The protein component of ribonuclease P from Cellvibrionales presents a binder with a chemically mixed site. Aromatic and aliphatic side chains, which favor burial, lie among lysine, arginine and aspartate, which are costly to strip of water. A nanobody must cover the first group while leaving the second solvated or suitably paired.

Target sequence: MPIFSFKKTQRLLNASDYKQVFDHNRVKVANSSLLILAKPADGTSSRLGLVVAKKNIPTAVQRNRIKRVARETFRKAQFNRPLDIVFLARQGADSQSVQKLTGILEKSWAKLDERCKMLYQNA

Starting nanobody: QVQLQESGGGLVQAGGSLRVSCAASGRTNGLFAVAWFRQAPGKEREFLAAMLVLGIPSYGDSVRGRFTISRDYAKNSVDLQLDGLRPEDTAVYYCAASTSVLGYKRPESYQYWGQGTQVTVSS

The two are predicted to dock like this:
Amino acid sequence: MPIFSFKKTQRLLNASDYKQVFDHNRVKVANSSLLILAKPADGTSSRLGLVVAKKNIPTAVQRNRIKRVARETFRKAQFNRPLDIVFLARQGADSQSVQKLTGILEKSWAKLDERCKMLYQNA
Amino acid sequence: QVQLQESGGGLVQAGGSLRVSCAASGRTNGLFAVAWFRQAPGKEREFLAAMLVLGIPSYGDSVRGRFTISRDYAKNSVDLQLDGLRPEDTAVYYCAASTSVLGYKRPESYQYWGQGTQVTVSS
């Protein structure tokens, strides 16, 4: 059960960090499995916050699986500018295979980057 | 698929307090925001406060620390404590819920609404 490192510089750390994204996001990606919100980061690296609630994803195994796939795909994603991002798993996200969820998330990160470039002009 | 029921409204003298409650039932698993709005006659609905995912509260500018939002897990309700009431606070108070946090301060972002509870503040 390998645990991938998720350094403080790569994650939203507290409620205030999440609220800044909730209040100031201008870009989103949404589908039946997920909601992703983003704003430009203040710092030099992108950061990710995860919302994978027990009420939406009942089993710990599935919650950890979704979190792991989200982190792995985020770490590989190339963003034209640093972003502060919140990922929210919707009810039913646990019905996706790892392979399918990985593909959805890879496309979602690319779409998020494209939309940020169109809206904010520069990385 | 979500029913919201407000309670706790009534008549109170200026300077007094009331607690309004929003009980949620049905398929509440997909909700990311529960908010309180109010509407006085001839005015638009005004954002007061929201309980967002992760238990993050947010307040509208007009309440200036007089109102406090909280969650009662035993009753599955989101409550708003109204302190220091003034005649200008007279309105119908509405509970709303959304499957998104996007635009959570705007009434049009909410899919589910209660019927409202009247709060009347006498001078």

All structures and shifts in binding described here come from computation, and none has been checked by experiment. Residues are numbered sequentially along each chain, without an antibody numbering scheme, and every change is made in the nanobody.

At the outset, the nanobody's CDR1 loop lies against the target's Leu35, Lys55 and Leu88. CDR2 covers target residues Ala15, Tyr18, Lys19, Phe22, Val51 and Leu88, while CDR3 reaches Phe22, Asp23, Lys28 and Arg90. Each candidate is built on the best design so far and compared with it.

## Candidate 1

L54F and S58T in CDR2, with L102D in CDR3, greatly reduce predicted binding. Phe54 keeps the leucine's contacts with target Tyr18 and Val51 and adds Leu50, while Thr58 only grazes the surface. Asp102 gains a salt bridge to target Lys28. These apparent gains do not explain the loss, although crowding by the ring or the cost of desolvating aspartate could contribute. The starting design stays.

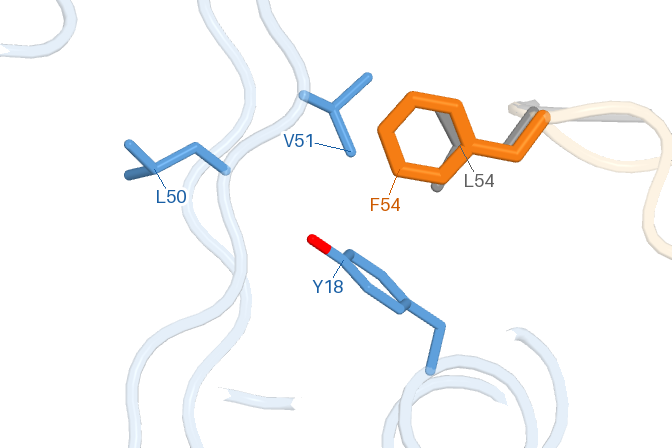
L54F beside target Tyr18, Leu50 and Val51, with the old side chain gray, the new one orange and target residues blue. These views use one predicted model apiece and draw its polar contacts as dashes; some don't hold up in repeat predictions, and the text doesn't count them.

## Candidate 2

With N29S in CDR1, V53P in CDR2 and R106S in CDR3, predicted binding is improved. Ser29 exchanges the asparagine's contacts with target Lys55 for a hydrogen bond to Gln91. Pro53 meets target Phe22, Val51 and Leu88 just as valine did, and may stiffen the loop while remaining nonpolar. Position 106 has no lasting contact in either form. No one change can be credited, and all three are carried forward.

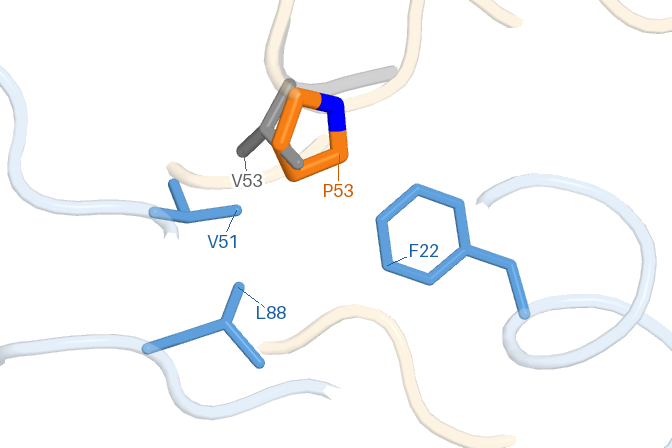
V53P among target Phe22, Val51 and Leu88.

## Candidate 3

F32Y, I56F and Y104L, one in each loop, leave predicted binding sharply reduced, and no reliable complex emerges. In the nanobody, Phe32 had rested on target Leu88 and Arg90, Ile56 on Ala15, Tyr18 and Lys19, and Tyr104 on Phe22 with a hydrogen bond to Asp23. Leucine cannot form that bond, and the added hydroxyl or ring may fit poorly at the other sites. The changes are discarded.

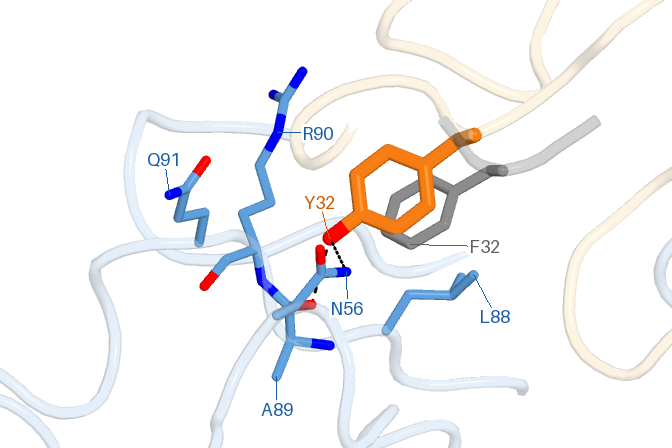
F32Y with target Asn56, Leu88, Ala89, Arg90 and Gln91.

## Candidate 4

Pairing L31Y in CDR1 with Y104Q reduces predicted binding. Residue 31 still hydrogen-bonds to target Lys55 through its backbone. Gln104, however, retains neither the tyrosine's packing on target Phe22 nor its bond to Asp23. Nearby, the nanobody's Val101 loses Phe22 while Ile56 and Leu102 gain it. Losing a residue that serves both a ring and a carboxylate is the likelier cause, and neither change is kept.

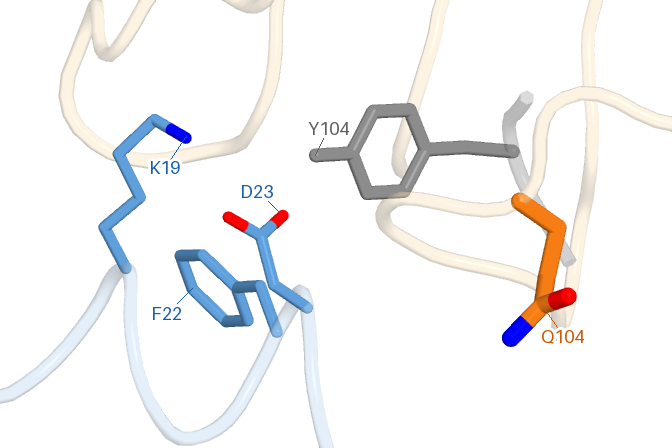
Y104Q near target Lys19, Phe22 and Asp23.

## Candidate 5

Predicted binding is greatly reduced by G30Y, S58G and Y104L, with no dependable binding geometry. The nanobody's Gly30 and Ser58 had only skimmed the target, whereas Tyr104 engaged its Phe22 and Asp23. Removing that tyrosine is again a plausible cause, though bulk at 30 or flexibility at 58 may also matter. The set is dropped.

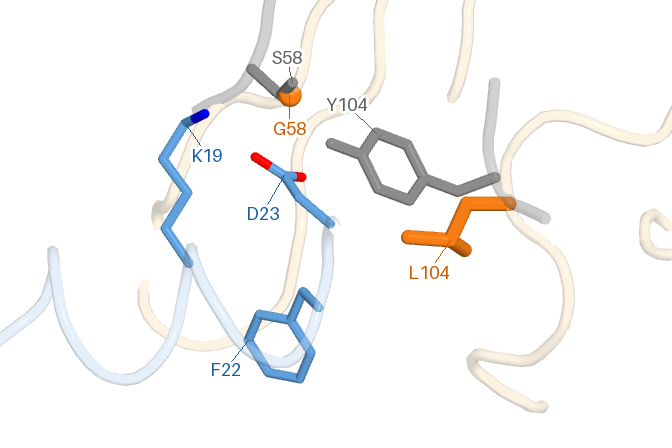
Y104L and S58G with target Lys19, Phe22 and Asp23.

## Candidate 6

L102V, made alone in CDR3, improves predicted binding. Leucine lay against target Lys28 and Leu37, while the shorter valine only brushes these and Asn25. Lighter contact does not itself explain the gain; a compact, β-branched side chain may suit the loop's conformation better. Val102 joins the best design so far.

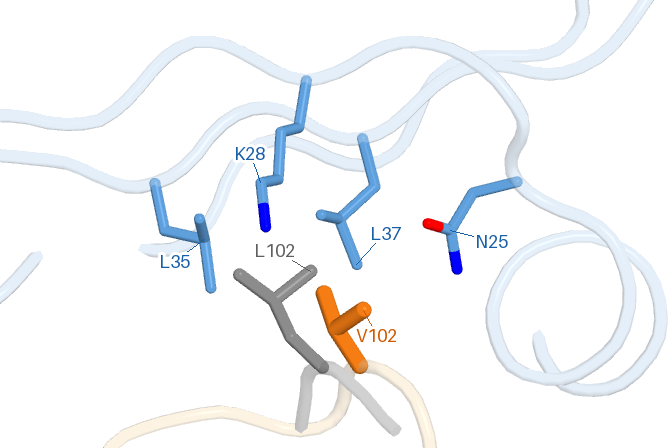
L102V beside target Asn25, Lys28, Leu35 and Leu37.

## Candidate 7

V101W and V102N leave predicted binding essentially unchanged. Trp101 extends the valine's contact with target Phe22 to Leu35 and Leu37, and its backbone hydrogen-bonds to Lys28, which Asn102 just reaches. This nonpolar patch appears to have room for a large ring, but the pair brings no net benefit and is not adopted.

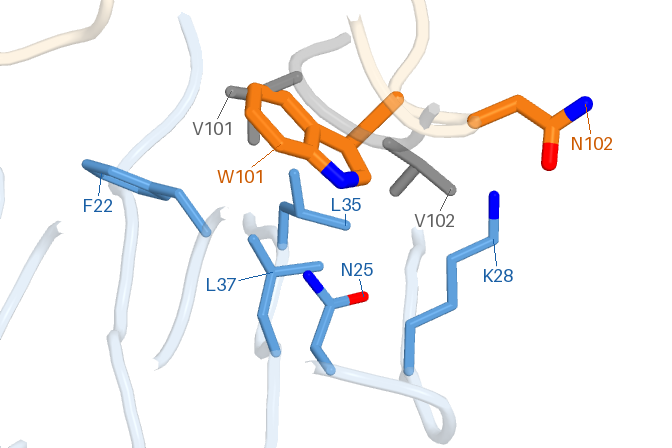
V101W and V102N with target Phe22, Asn25, Lys28, Leu35 and Leu37, the old binder laid onto the new pose.

## Candidate 8

Combining P57E and S58Y in CDR2 with V101N strongly reduces predicted binding, and the nanobody cannot be placed with confidence. Its Pro57 and Ser58 had been marginal neighbors of target Lys19, while Val101 lay on Phe22. A polar amide may suit that hydrophobic surface poorly, though the CDR2 changes could also disturb their loop. None is retained.

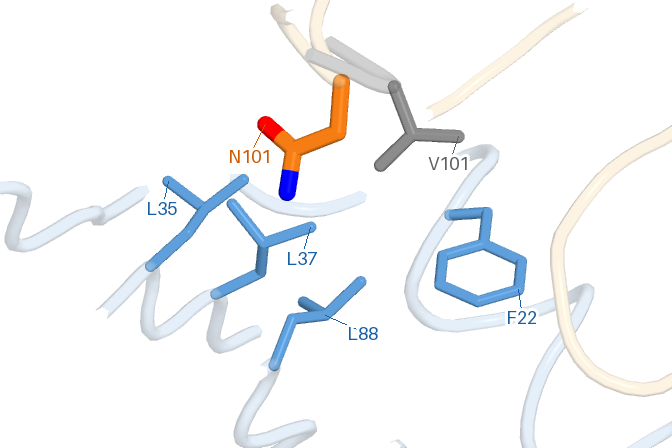
V101N with target Phe22, Leu35, Leu37 and Leu88, the variant laid onto the earlier design's pose.

## Candidate 9

After S100T in CDR3, predicted binding is about the same. Both serine and threonine make only glancing contact with target Leu35, so the extra methyl group probably buries little surface. Ser100 stays.

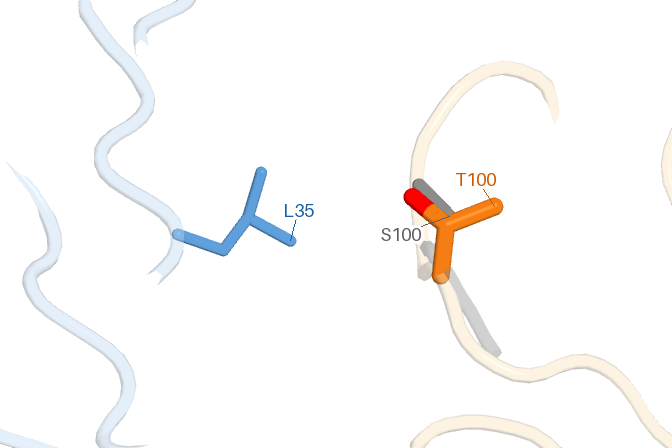
S100T next to target Leu35.

## Candidate 10

L54A and S58P bring a large reduction in predicted binding and yield no trustworthy complex. Alanine is probably too short to fill the space that Leu54 occupied against target Tyr18 and Val51. Proline at 58, where serine scarcely met target Lys19, also removes a backbone hydrogen-bond donor and could distort CDR2. Both are rejected.

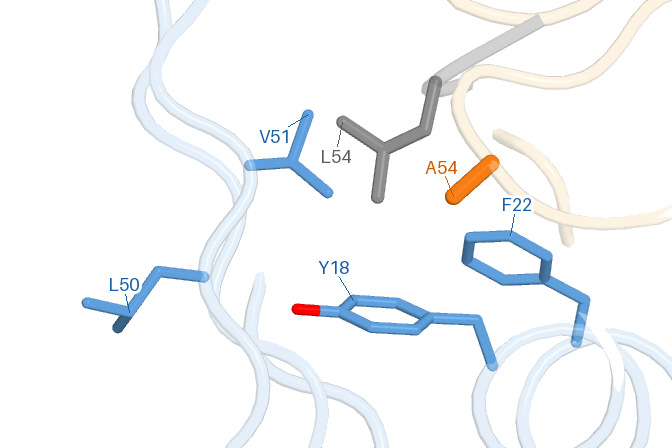
L54A with target Tyr18, Phe22, Leu50 and Val51, the variant laid onto the earlier design's pose.

## Candidate 11

A33V, P57T and T99L, spread over the three loops, make no appreciable difference to predicted binding. Residue 33 stays clear of the target, and residue 57 remains at the fringe of target Lys19. Leu99 preserves the threonine's hydrogen bond to target Arg90, which comes from the backbone and needs no polar side chain. The best design so far stands.

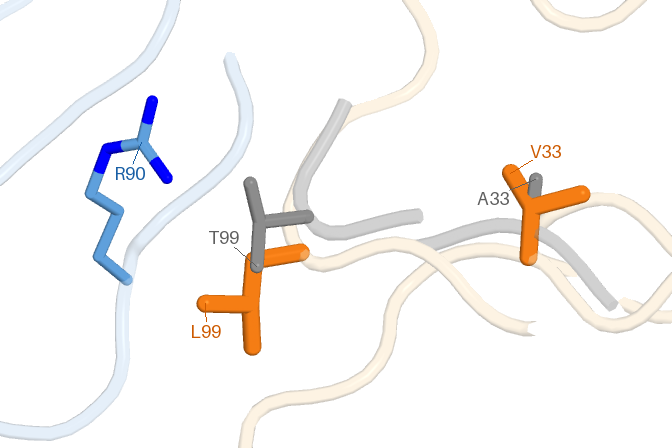
T99L and A33V, shown with target Arg90.

## Candidate 12

Predicted binding is likewise unchanged with G55N in CDR2 and T99Q. The nanobody's residue 55 has no persistent contact before or after, and Gln99 keeps the backbone bond to target Arg90. Side-chain identity at 99 thus seems to matter little. Neither change is carried forward.

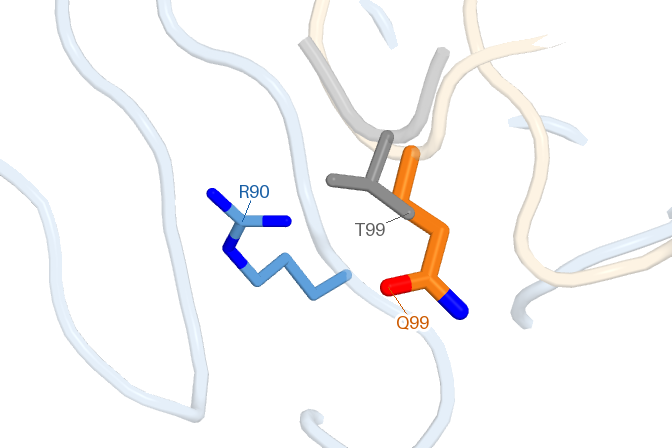
T99Q beside target Arg90.

## Candidate 13

Three adjacent CDR3 changes, S100Y, V101L and V102N, leave predicted binding roughly level. Tyr100 lies against target Lys28 and Leu35, Leu101 adds Leu37 and Leu88 to its Phe22 contact, and Asn102 hydrogen-bonds to Lys28. Meanwhile, the nanobody's Ile56 loses target Tyr18, so gains in one loop may be offset in another. The set is not adopted.

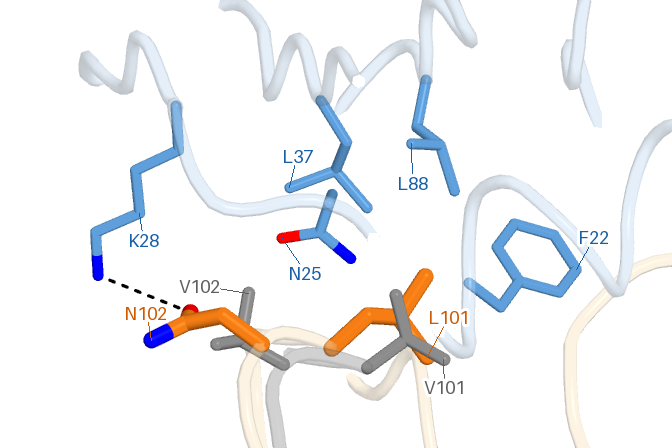
V101L and V102N with target Phe22, Asn25, Lys28, Leu37 and Leu88.

## Candidate 14

Under L31R, V102R and Y104I, predicted binding is severely reduced and no credible arrangement is found. The arginines replace residues that sat near target Lys55 and Lys28, so charge repulsion is possible. Isoleucine also lacks the tyrosine's ring for target Phe22 and its hydroxyl for Asp23. These effects cannot be separated, and all three changes are dropped.

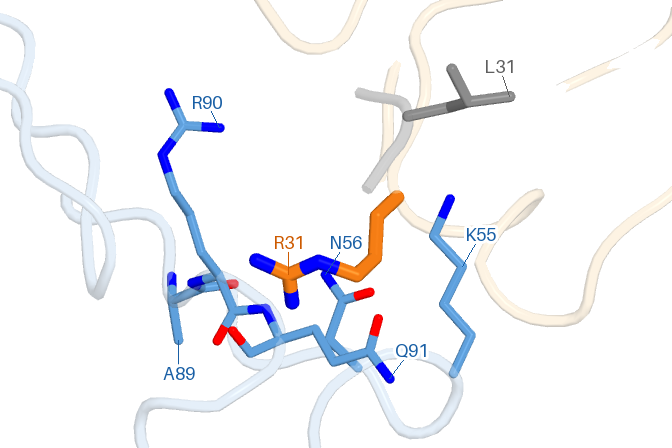
L31R with target Lys55, Asn56, Ala89, Arg90 and Gln91, the variant laid onto the earlier design's pose.

## Candidate 15

G30N and S58A have little effect on predicted binding. Where glycine only approached target Asn56, Asn30 rests on Arg90 and Gln91 and hydrogen-bonds to the Gln91 backbone. Such a bond may merely replace one to water. Ala58, like serine, grazes target Lys19, suggesting that the hydroxyl is dispensable. Neither change is kept.

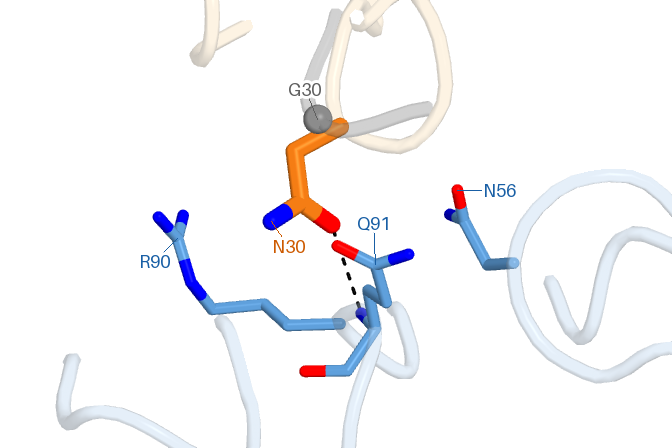
G30N near target Asn56, Arg90 and Gln91.

## Candidate 16

F32L on its own reduces predicted binding. The CDR1 phenylalanine packed against target Leu35, Leu88 and Arg90, whereas leucine loses Arg90 and only skirts Leu35, Lys55, Asn56 and Leu88. Hydrophobicity alone seems insufficient here, with the broad, flat ring needed to span these residues. Phe32 remains.

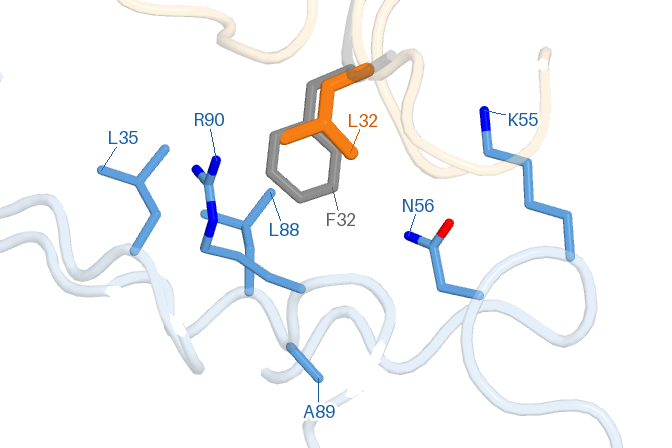
F32L among target Leu35, Lys55, Asn56, Leu88, Ala89 and Arg90.

## Candidate 17

Together, G30S and A33V in CDR1 improve predicted binding. Ser30 lightly meets target Asn56 and Gln91, and Val33 has no lasting target contact. Their neighbors gain more: Leu31 adds a backbone hydrogen bond to target Asn56, and Phe32 now packs against that residue. This suggests a better-seated loop, even though the nanobody's framework Arg71 comes close to the like-charged target Lys55. A33V appeared in candidate 11 without net benefit, but neither change is tested alone. Both are carried forward.

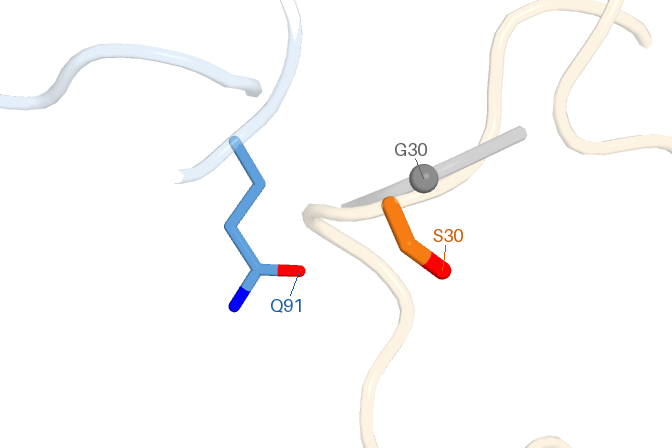
G30S beside target Gln91.

## Candidate 18

F32L combined with I56E gives greatly reduced predicted binding and no reliable model of the complex. The nanobody gives up the ring that covered target Leu35, Asn56, Leu88 and Arg90. It also puts a charge where Ile56 lay on target Ala15, Tyr18 and Lys19. Since F32L alone cost less in the preceding design, glutamate probably adds to the loss despite the nearby lysine. Both are discarded.

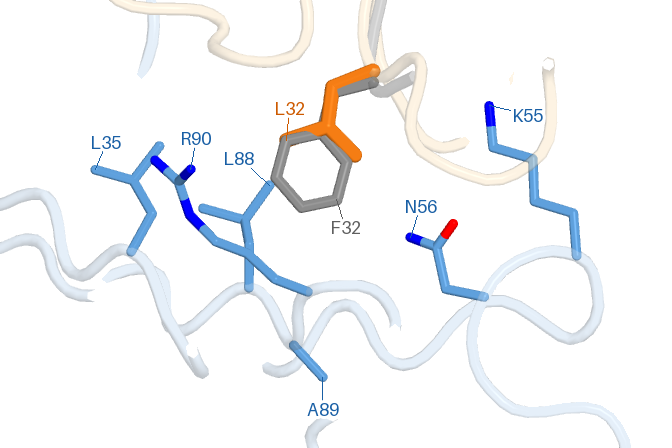
F32L with target Leu35, Lys55, Asn56, Leu88, Ala89 and Arg90.

## The resulting design

The best design overall is candidate 17, which carries N29S, G30S, A33V, V53P, L102V and R106S. Its interface is modelled with confidence, and its predicted binding is greatly improved over the starting nanobody.

Final nanobody: QVQLQESGGGLVQAGGSLRVSCAASGRTSSLFVVAWFRQAPGKEREFLAAMLPLGIPSYGDSVRGRFTISRDYAKNSVDLQLDGLRPEDTAVYYCAASTSVVGYKSPESYQYWGQGTQVTVSS

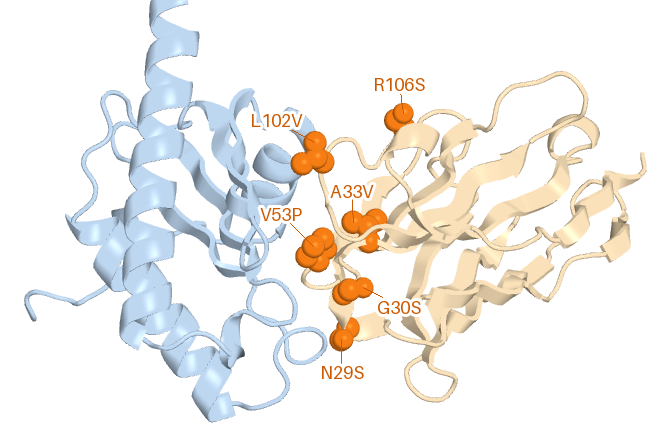
The whole final complex, with the target pale blue, the binder pale orange and side chains that differ from the start as orange spheres.

## What the target asks of a binder

The predictions favor close nonpolar coverage of target Tyr18, Phe22, Val51 and Leu88, supplied by the nanobody's Leu52, Pro53, Leu54, Ile56 and Val101. Medium-sized aliphatic residues appear to suit positions 54 and 56, while 101 also accommodates leucine or tryptophan. Two nanobody aromatics seem especially valuable: Phe32, spanning target Leu35, Leu88 and Arg90, and Tyr104, joining Phe22 and Asp23. Every candidate lacking Tyr104 has reduced predicted binding, although each also carries other changes.

Around this core, the predictions favor valine over leucine at nanobody position 102, and a CDR1 with serines at 29 and 30 and valine at 33. Nanobody residues 31 and 99 bond through their backbones, the first to target Lys55 and Asn56 and the second to Arg90, and 99 accepts varied side chains.

The computed results argue against replacing either aromatic. More tentatively, since these changes come in groups, they discourage resizing residue 54 or 56, making 101 polar, or placing charge at 31, 56 or 102. Extra contacts, even a salt bridge, are no assurance of better predicted binding at this site.